Biochemist: A tryptophan sits on one strand of the site we are aiming at, in an ABM domain-containing protein from a Chloroflexota bacterium.

The target: MYLVVRSFEQSDPRFGNEGFRRVRDDLLPILSGIDGFVSYYSAYHRSRGTVTSVSVYETKEAAEESNRLNVDWGAKNLAIMGTVHPTTWAGEVLVAVEGLP

The starting 77-residue minibinder: LSEEEVKKMEKILEELKEELKEKYGADEFELFIFGKNPTLLIGYPKKDPNKIVALLLSIKNGKKIIIYEAVAEKQNN

Structural biologist: That is the target's Trp89, beside the binder's fourth strand. All structures and binding effects here come from prediction, with no laboratory measurement.

Biochemist: Round one changes binder Asn37 to Asp and Ala72 to Leu. Asn37 grazes target Tyr41, and Ala72 rests on target Trp89 and Ala90. What happens?

Structural biologist: The modelled interface improves, making this the running best. Asp37 has no steady contact, while Leu72 also reaches target Leu3, Val5 and Gly91. Filling that hydrophobic patch probably helps, though neither mutation is tested alone.

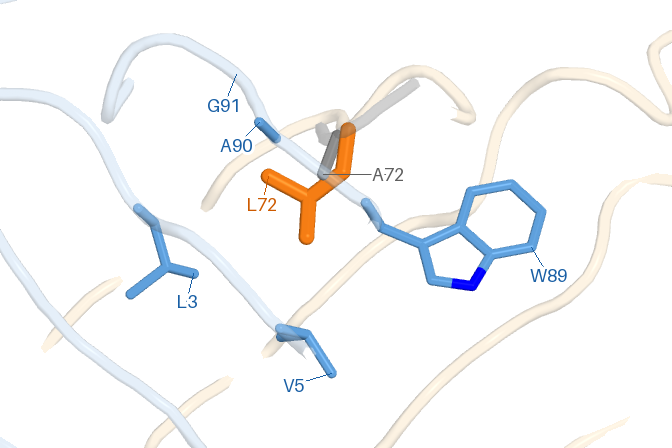
Ala72 to Leu near target Leu3, Val5 and Trp89, with the old side chain gray, the new orange and the target blue. Dashes in these pictures mark polar contacts in a single prediction; a bond that most other predictions lack is treated as absent in the text.

Biochemist: Next come Pro49 to His, Glu73 to Leu and Lys74 to Val. Pro49 brushes target Trp89, Lys74 lies against it, and Glu73 hydrogen-bonds to target Ala90, backbone to backbone.

Structural biologist: The calculation strongly disfavors them. His49 and Leu73 keep those contacts, but Val74 only skims the tryptophan, perhaps being too short to cover it.

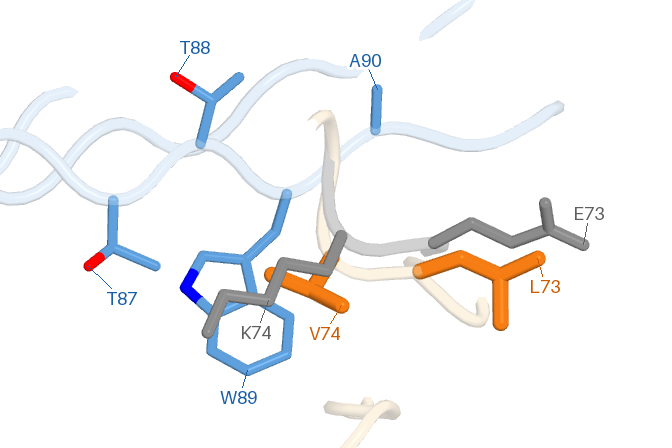
Glu73 to Leu and Lys74 to Val near target Trp89 and Ala90.

Biochemist: What about Leu40 to Phe and Gln75 to Met? Leu40 touches target Val54; Gln75 meets target Thr88, Trp89 and Ala90.

Structural biologist: The pair is predicted to be harmful. Phe40 adds target Val5, but Met75 loses Trp89 and binder Phe34 loses target Thr52. The extra ring may crowd its neighbors.

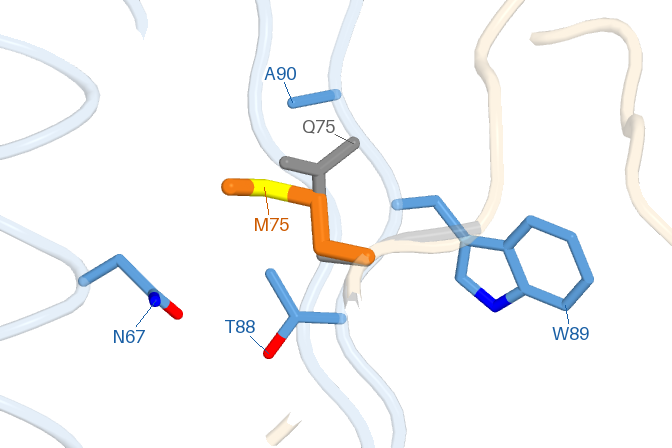
Gln75 to Met near target Thr88, Trp89 and Ala90.

Biochemist: And Asp27 to Glu with Glu69 to Ala? Asp27 has no steady contact; Glu69 leans on target Val95 and bonds to the backbone there and at Leu94.

Structural biologist: They are predicted to be neutral, so the running best stands. Glu27 stays uninvolved and Ala69 keeps only the Leu94 bond, suggesting that the glutamate is dispensable.

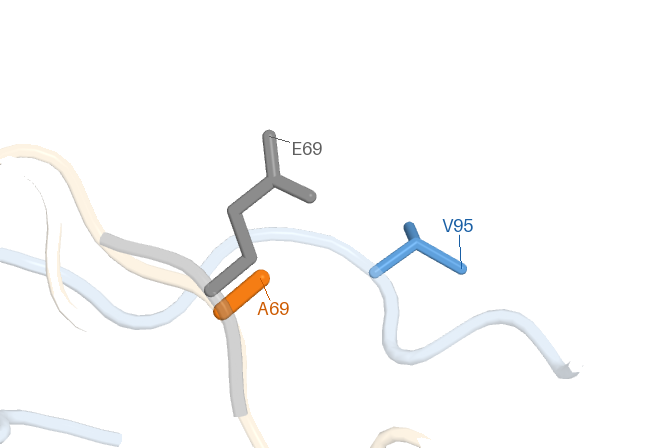
Glu69 to Ala near target Val95.

Biochemist: Now Ile66 to Met, Ala70 to Ile and Leu72 to Gln. Ile66 grazes target Val97, Ala70 touches target Leu3, and Leu72 fills its hydrophobic patch.

Structural biologist: The modelled interface deteriorates sharply. No reliable arrangement emerges, so new contacts cannot be read. Burying a polar glutamine could be costly, as could added bulk at 70.

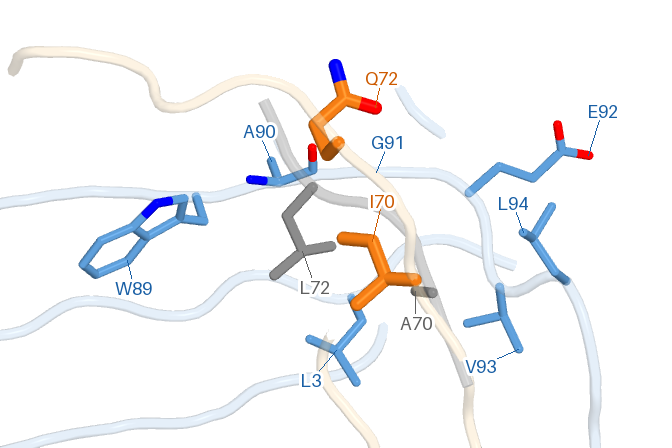
Leu72 to Gln and Ala70 to Ile near target Leu3, Trp89 and Val93.

Biochemist: Suppose Ile59 goes to Gln and Ile66 to Thr. Of the two, only Ile66 approaches the target, at Val97.

Structural biologist: That is predicted to be harmless, but is not kept. Gln59 stays clear, and Thr66 skims target Val97 and Glu98. Binder Lys64 gains a salt bridge to Glu98 while binder Leu56 loses target Tyr41, possibly an even trade.

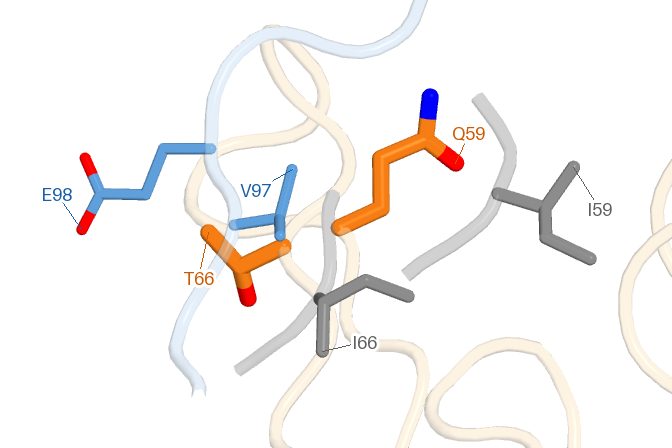
Ile66 to Thr and Ile59 to Gln near target Val97 and Glu98, with the old binder laid onto the new pose.

Biochemist: How about Pro38 to Gln and Lys60 to Tyr? Pro38 sits against target Tyr41; Lys60 has no steady partner.

Structural biologist: The calculation is indifferent, and the running best stays. Gln38 still meets Tyr41 and Tyr60 finds nothing, so the proline seems replaceable.

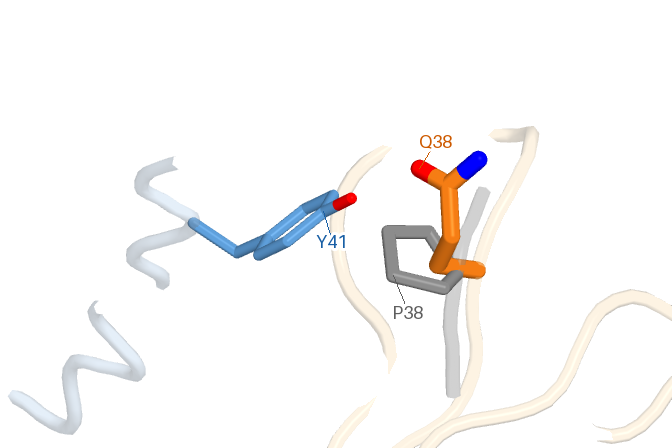
Pro38 to Gln near target Tyr41.

Biochemist: Take Leu20 to Tyr, Tyr68 to Arg and Glu69 to Ala. Leu20 makes no lasting contact, Tyr68 covers target Met1, Val56, Val93 and Ala96, and Glu69 pairs with target Leu94 and Val95.

Structural biologist: This set is favored by the calculation and becomes the running best. Tyr20 grazes Leu94 and Val95, Arg68 retains Val56 and Val93, and Ala69 keeps the backbone pairing. On the binder's helix, Glu5 now hydrogen-bonds to target Leu100's backbone and Met9 meets target Val97. That added grip may explain the gain, though no single mutation can claim it.

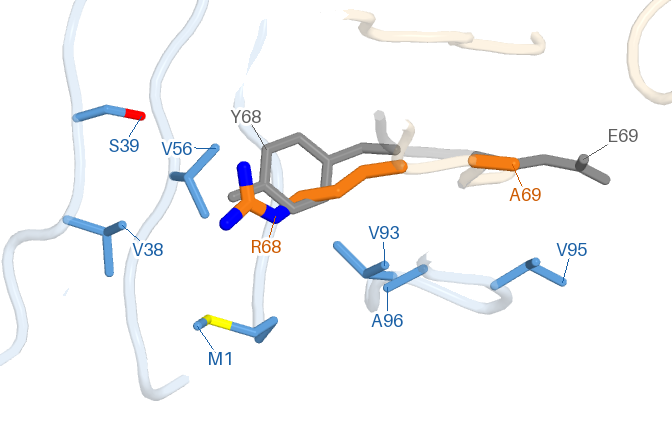
Tyr68 to Arg and Glu69 to Ala near target Val56, Val93 and Val95.

Biochemist: Then Glu5 to Val and Leu31 to Glu? Binder Glu5 touches target Gly99 and bonds to Leu100; Leu31's backbone bonds to target Arg48.

Structural biologist: They are predicted to be deleterious. Binder Val5 touches target Gly99, Leu100 and Pro101, but Glu31 only brushes Arg48, despite their opposite charges. Both hydrogen bonds vanish, which likely matters.

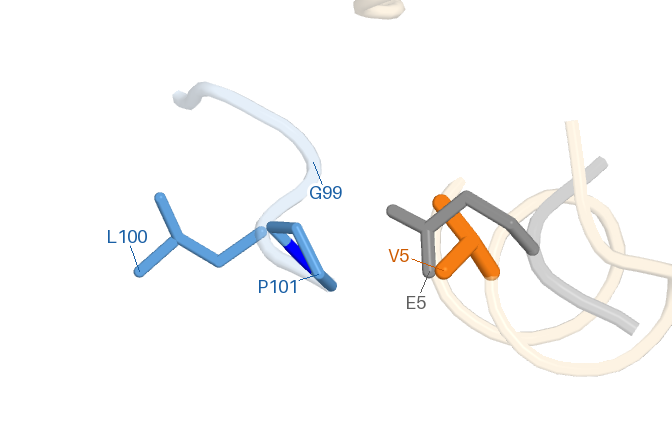
Binder Glu5 to Val near target Gly99, Leu100 and Pro101.

Biochemist: Consider Pro38 to Ala with Ile66 to Thr. Pro38 contacts target Tyr41, and Ile66 now lies against target Glu98.

Structural biologist: The pair is predicted to be beneficial and joins the running best. Ala38 keeps Tyr41, Thr66 skims Val97 and Glu98, and binder Arg68 reaches target Met1. These small shifts hardly explain the gain, and Thr66 was part of a neutral pair earlier.

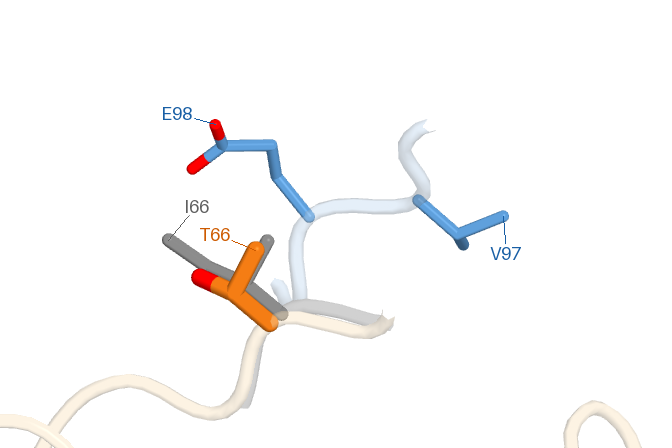
Ile66 to Thr near target Val97 and Glu98.

Biochemist: What of Phe34 to Leu, Ala69 to Phe and Glu73 to Leu? Phe34 spans target Tyr41, Ser42, Ala43, His45, Thr52 and Val54. The others make backbone bonds, to target Leu94 and Val95 and to Ala90 respectively.

Structural biologist: The modelled interface deteriorates badly. Those bonds survive and Phe69 adds packing, but Leu34 loses Ala43, His45 and Thr52, and the binder's helix loosens its hold. Leucine probably cannot cover this broad surface, although Leu73 also appears in an earlier steep decline.

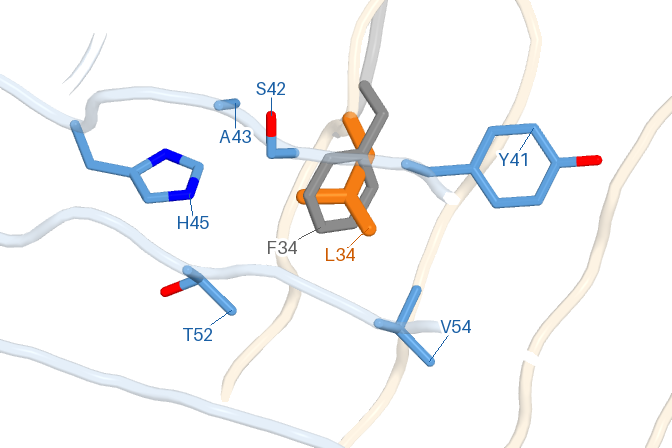
Phe34 to Leu near target Tyr41, Ala43, His45 and Thr52.

Biochemist: Next, Lys64 to Gln, Ile67 to Phe and Ala69 to Phe. Lys64 forms a salt bridge with target Glu98, Ile67 bonds to target Val97's backbone, and Ala69 pairs as before.

Structural biologist: The calculation disfavors this. Phe67 reaches target Leu100 and Pro101, and Phe69 touches Leu94, but Gln64 loses its partner. Binder Glu5 and Met9 again lose contacts, so a ring at 69 may displace the helix.

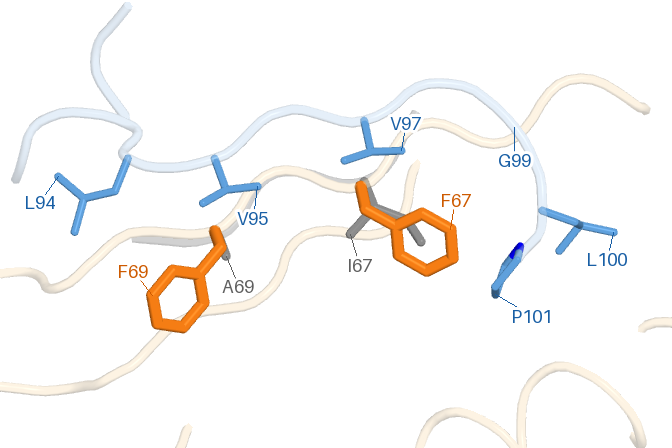
Ala69 to Phe and Ile67 to Phe near target Leu94, Val97 and Leu100.

Biochemist: And Leu31 to Glu, Asn50 to Asp and Lys74 to Glu? Leu31 bonds to target Arg48, Asn50 grazes target Trp89, and Lys74 rests on Trp89 and Thr87.

Structural biologist: They are predicted to be very harmful. Asp50 and Glu74 keep their contacts, but Glu31 loses Arg48, and binder Ile33 and Phe34 lose target His45. The first strand seems to lift away, and added negative charge may suit the tryptophan's surroundings poorly.

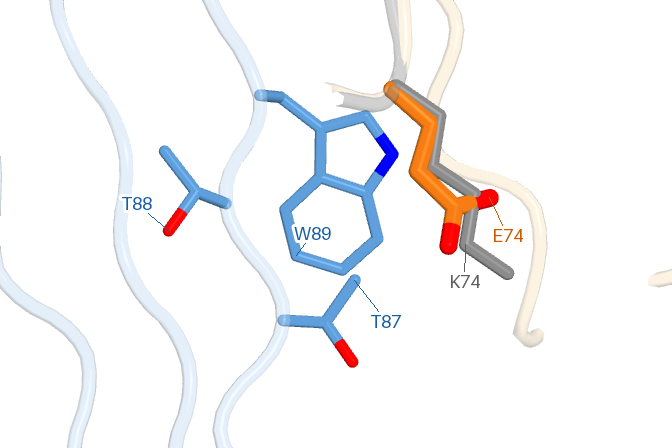
Lys74 to Glu near target Thr87, Thr88 and Trp89.

Biochemist: What if Leu72 goes to Met and Lys74 to Ile? Both lie against target Trp89, with Leu72 extending to Leu3 and Val5.

Structural biologist: The predicted effect is neutral, so neither is kept. Met72 holds the patch and adds target Val4, while Ile74 retains Thr87 and Trp89. Apparently 74 can do without a positive charge.

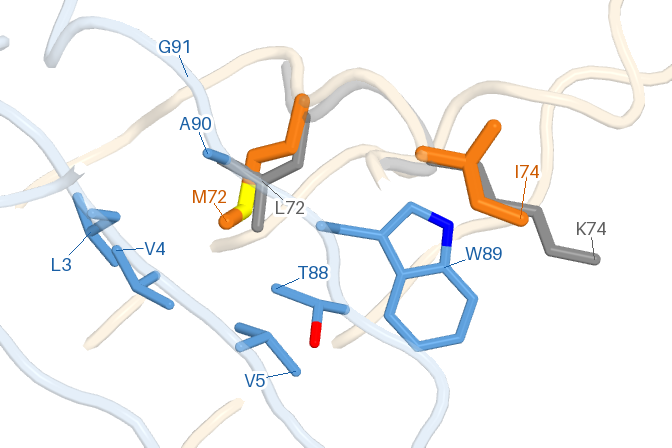
Leu72 to Met and Lys74 to Ile near target Leu3, Val5 and Trp89.

Biochemist: Now Lys51 to Tyr, Leu56 to Ile and Lys64 to Thr. They respectively brush target Trp89, touch target Val54 and form the salt bridge to target Glu98.

Structural biologist: These are predicted to be harmless, leaving the running best unchanged. Tyr51 still only brushes Trp89, Ile56 adds target Tyr41, and Thr64 lies against Glu98 and Gly99. The salt bridge looks replaceable.

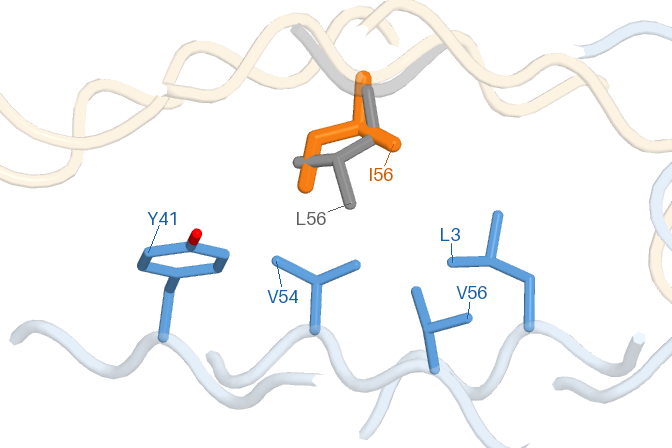
Leu56 to Ile near target Tyr41 and Val54.

Biochemist: And Glu5 to Phe with Leu72 to Ile? Glu5 bonds to target Leu100, and Leu72 occupies the patch beside target Trp89.

Structural biologist: The modelled interface deteriorates. Ile72 keeps the same partners, while Phe5 touches Gly99 and Leu100 without the hydrogen bond. Binder Leu31 and Ile33 also lose their backbone bonds. As with valine at 5, packing seems a poor substitute, though isoleucine's branching could contribute.

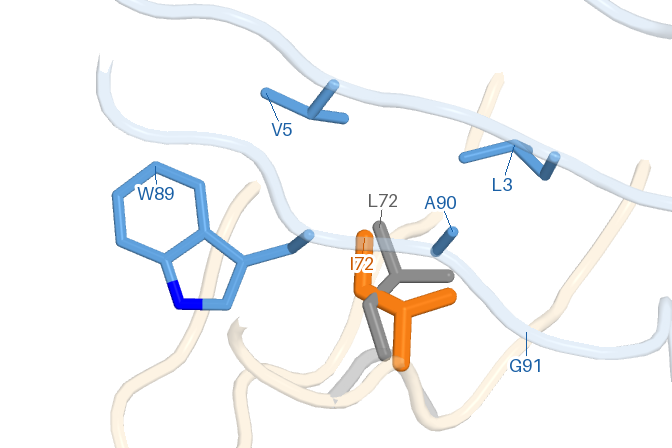
Leu72 to Ile near target Leu3, Val5 and Trp89.

Biochemist: Which design is best overall?

Structural biologist: The one from round ten, strongly favored over the start, with a confidently predicted interface. It carries Tyr20, Asp37, Ala38, Thr66, Arg68, Ala69 and Leu72.

Its sequence: LSEEEVKKMEKILEELKEEYKEKYGADEFELFIFGKDATLLIGYPKKDPNKIVALLLSIKNGKKITIRAAVLEKQNN

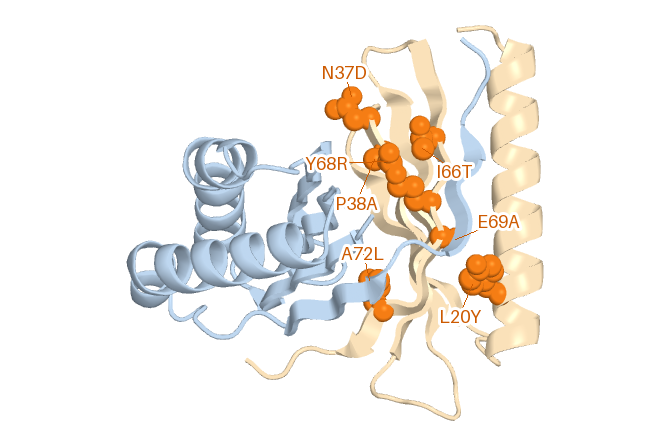
The final complex, with the target pale blue, the binder pale orange and the changed side chains as orange spheres.

Biochemist: So what does this target want?

Structural biologist: The predictions favor a binder strand, running from 65 to 75, that pairs with the target's backbone between Thr88 and Gly99. They favor leucine or methionine at binder 72, against target Leu3, Val5 and Trp89, and lysine or isoleucine at 74. Binder Phe34 should keep its ring, with Leu31 and Ile33 supplying nearby backbone bonds. Alanine suits 38 and 69, and glutamate at 5 bonds to target Leu100.

With the caution that these mutations all come in groups, the predictions argue against glutamine at 72, leucine at 73, valine or glutamate at 74, glutamate at 31, phenylalanine at 40 or 69, and hydrophobic replacements at 5.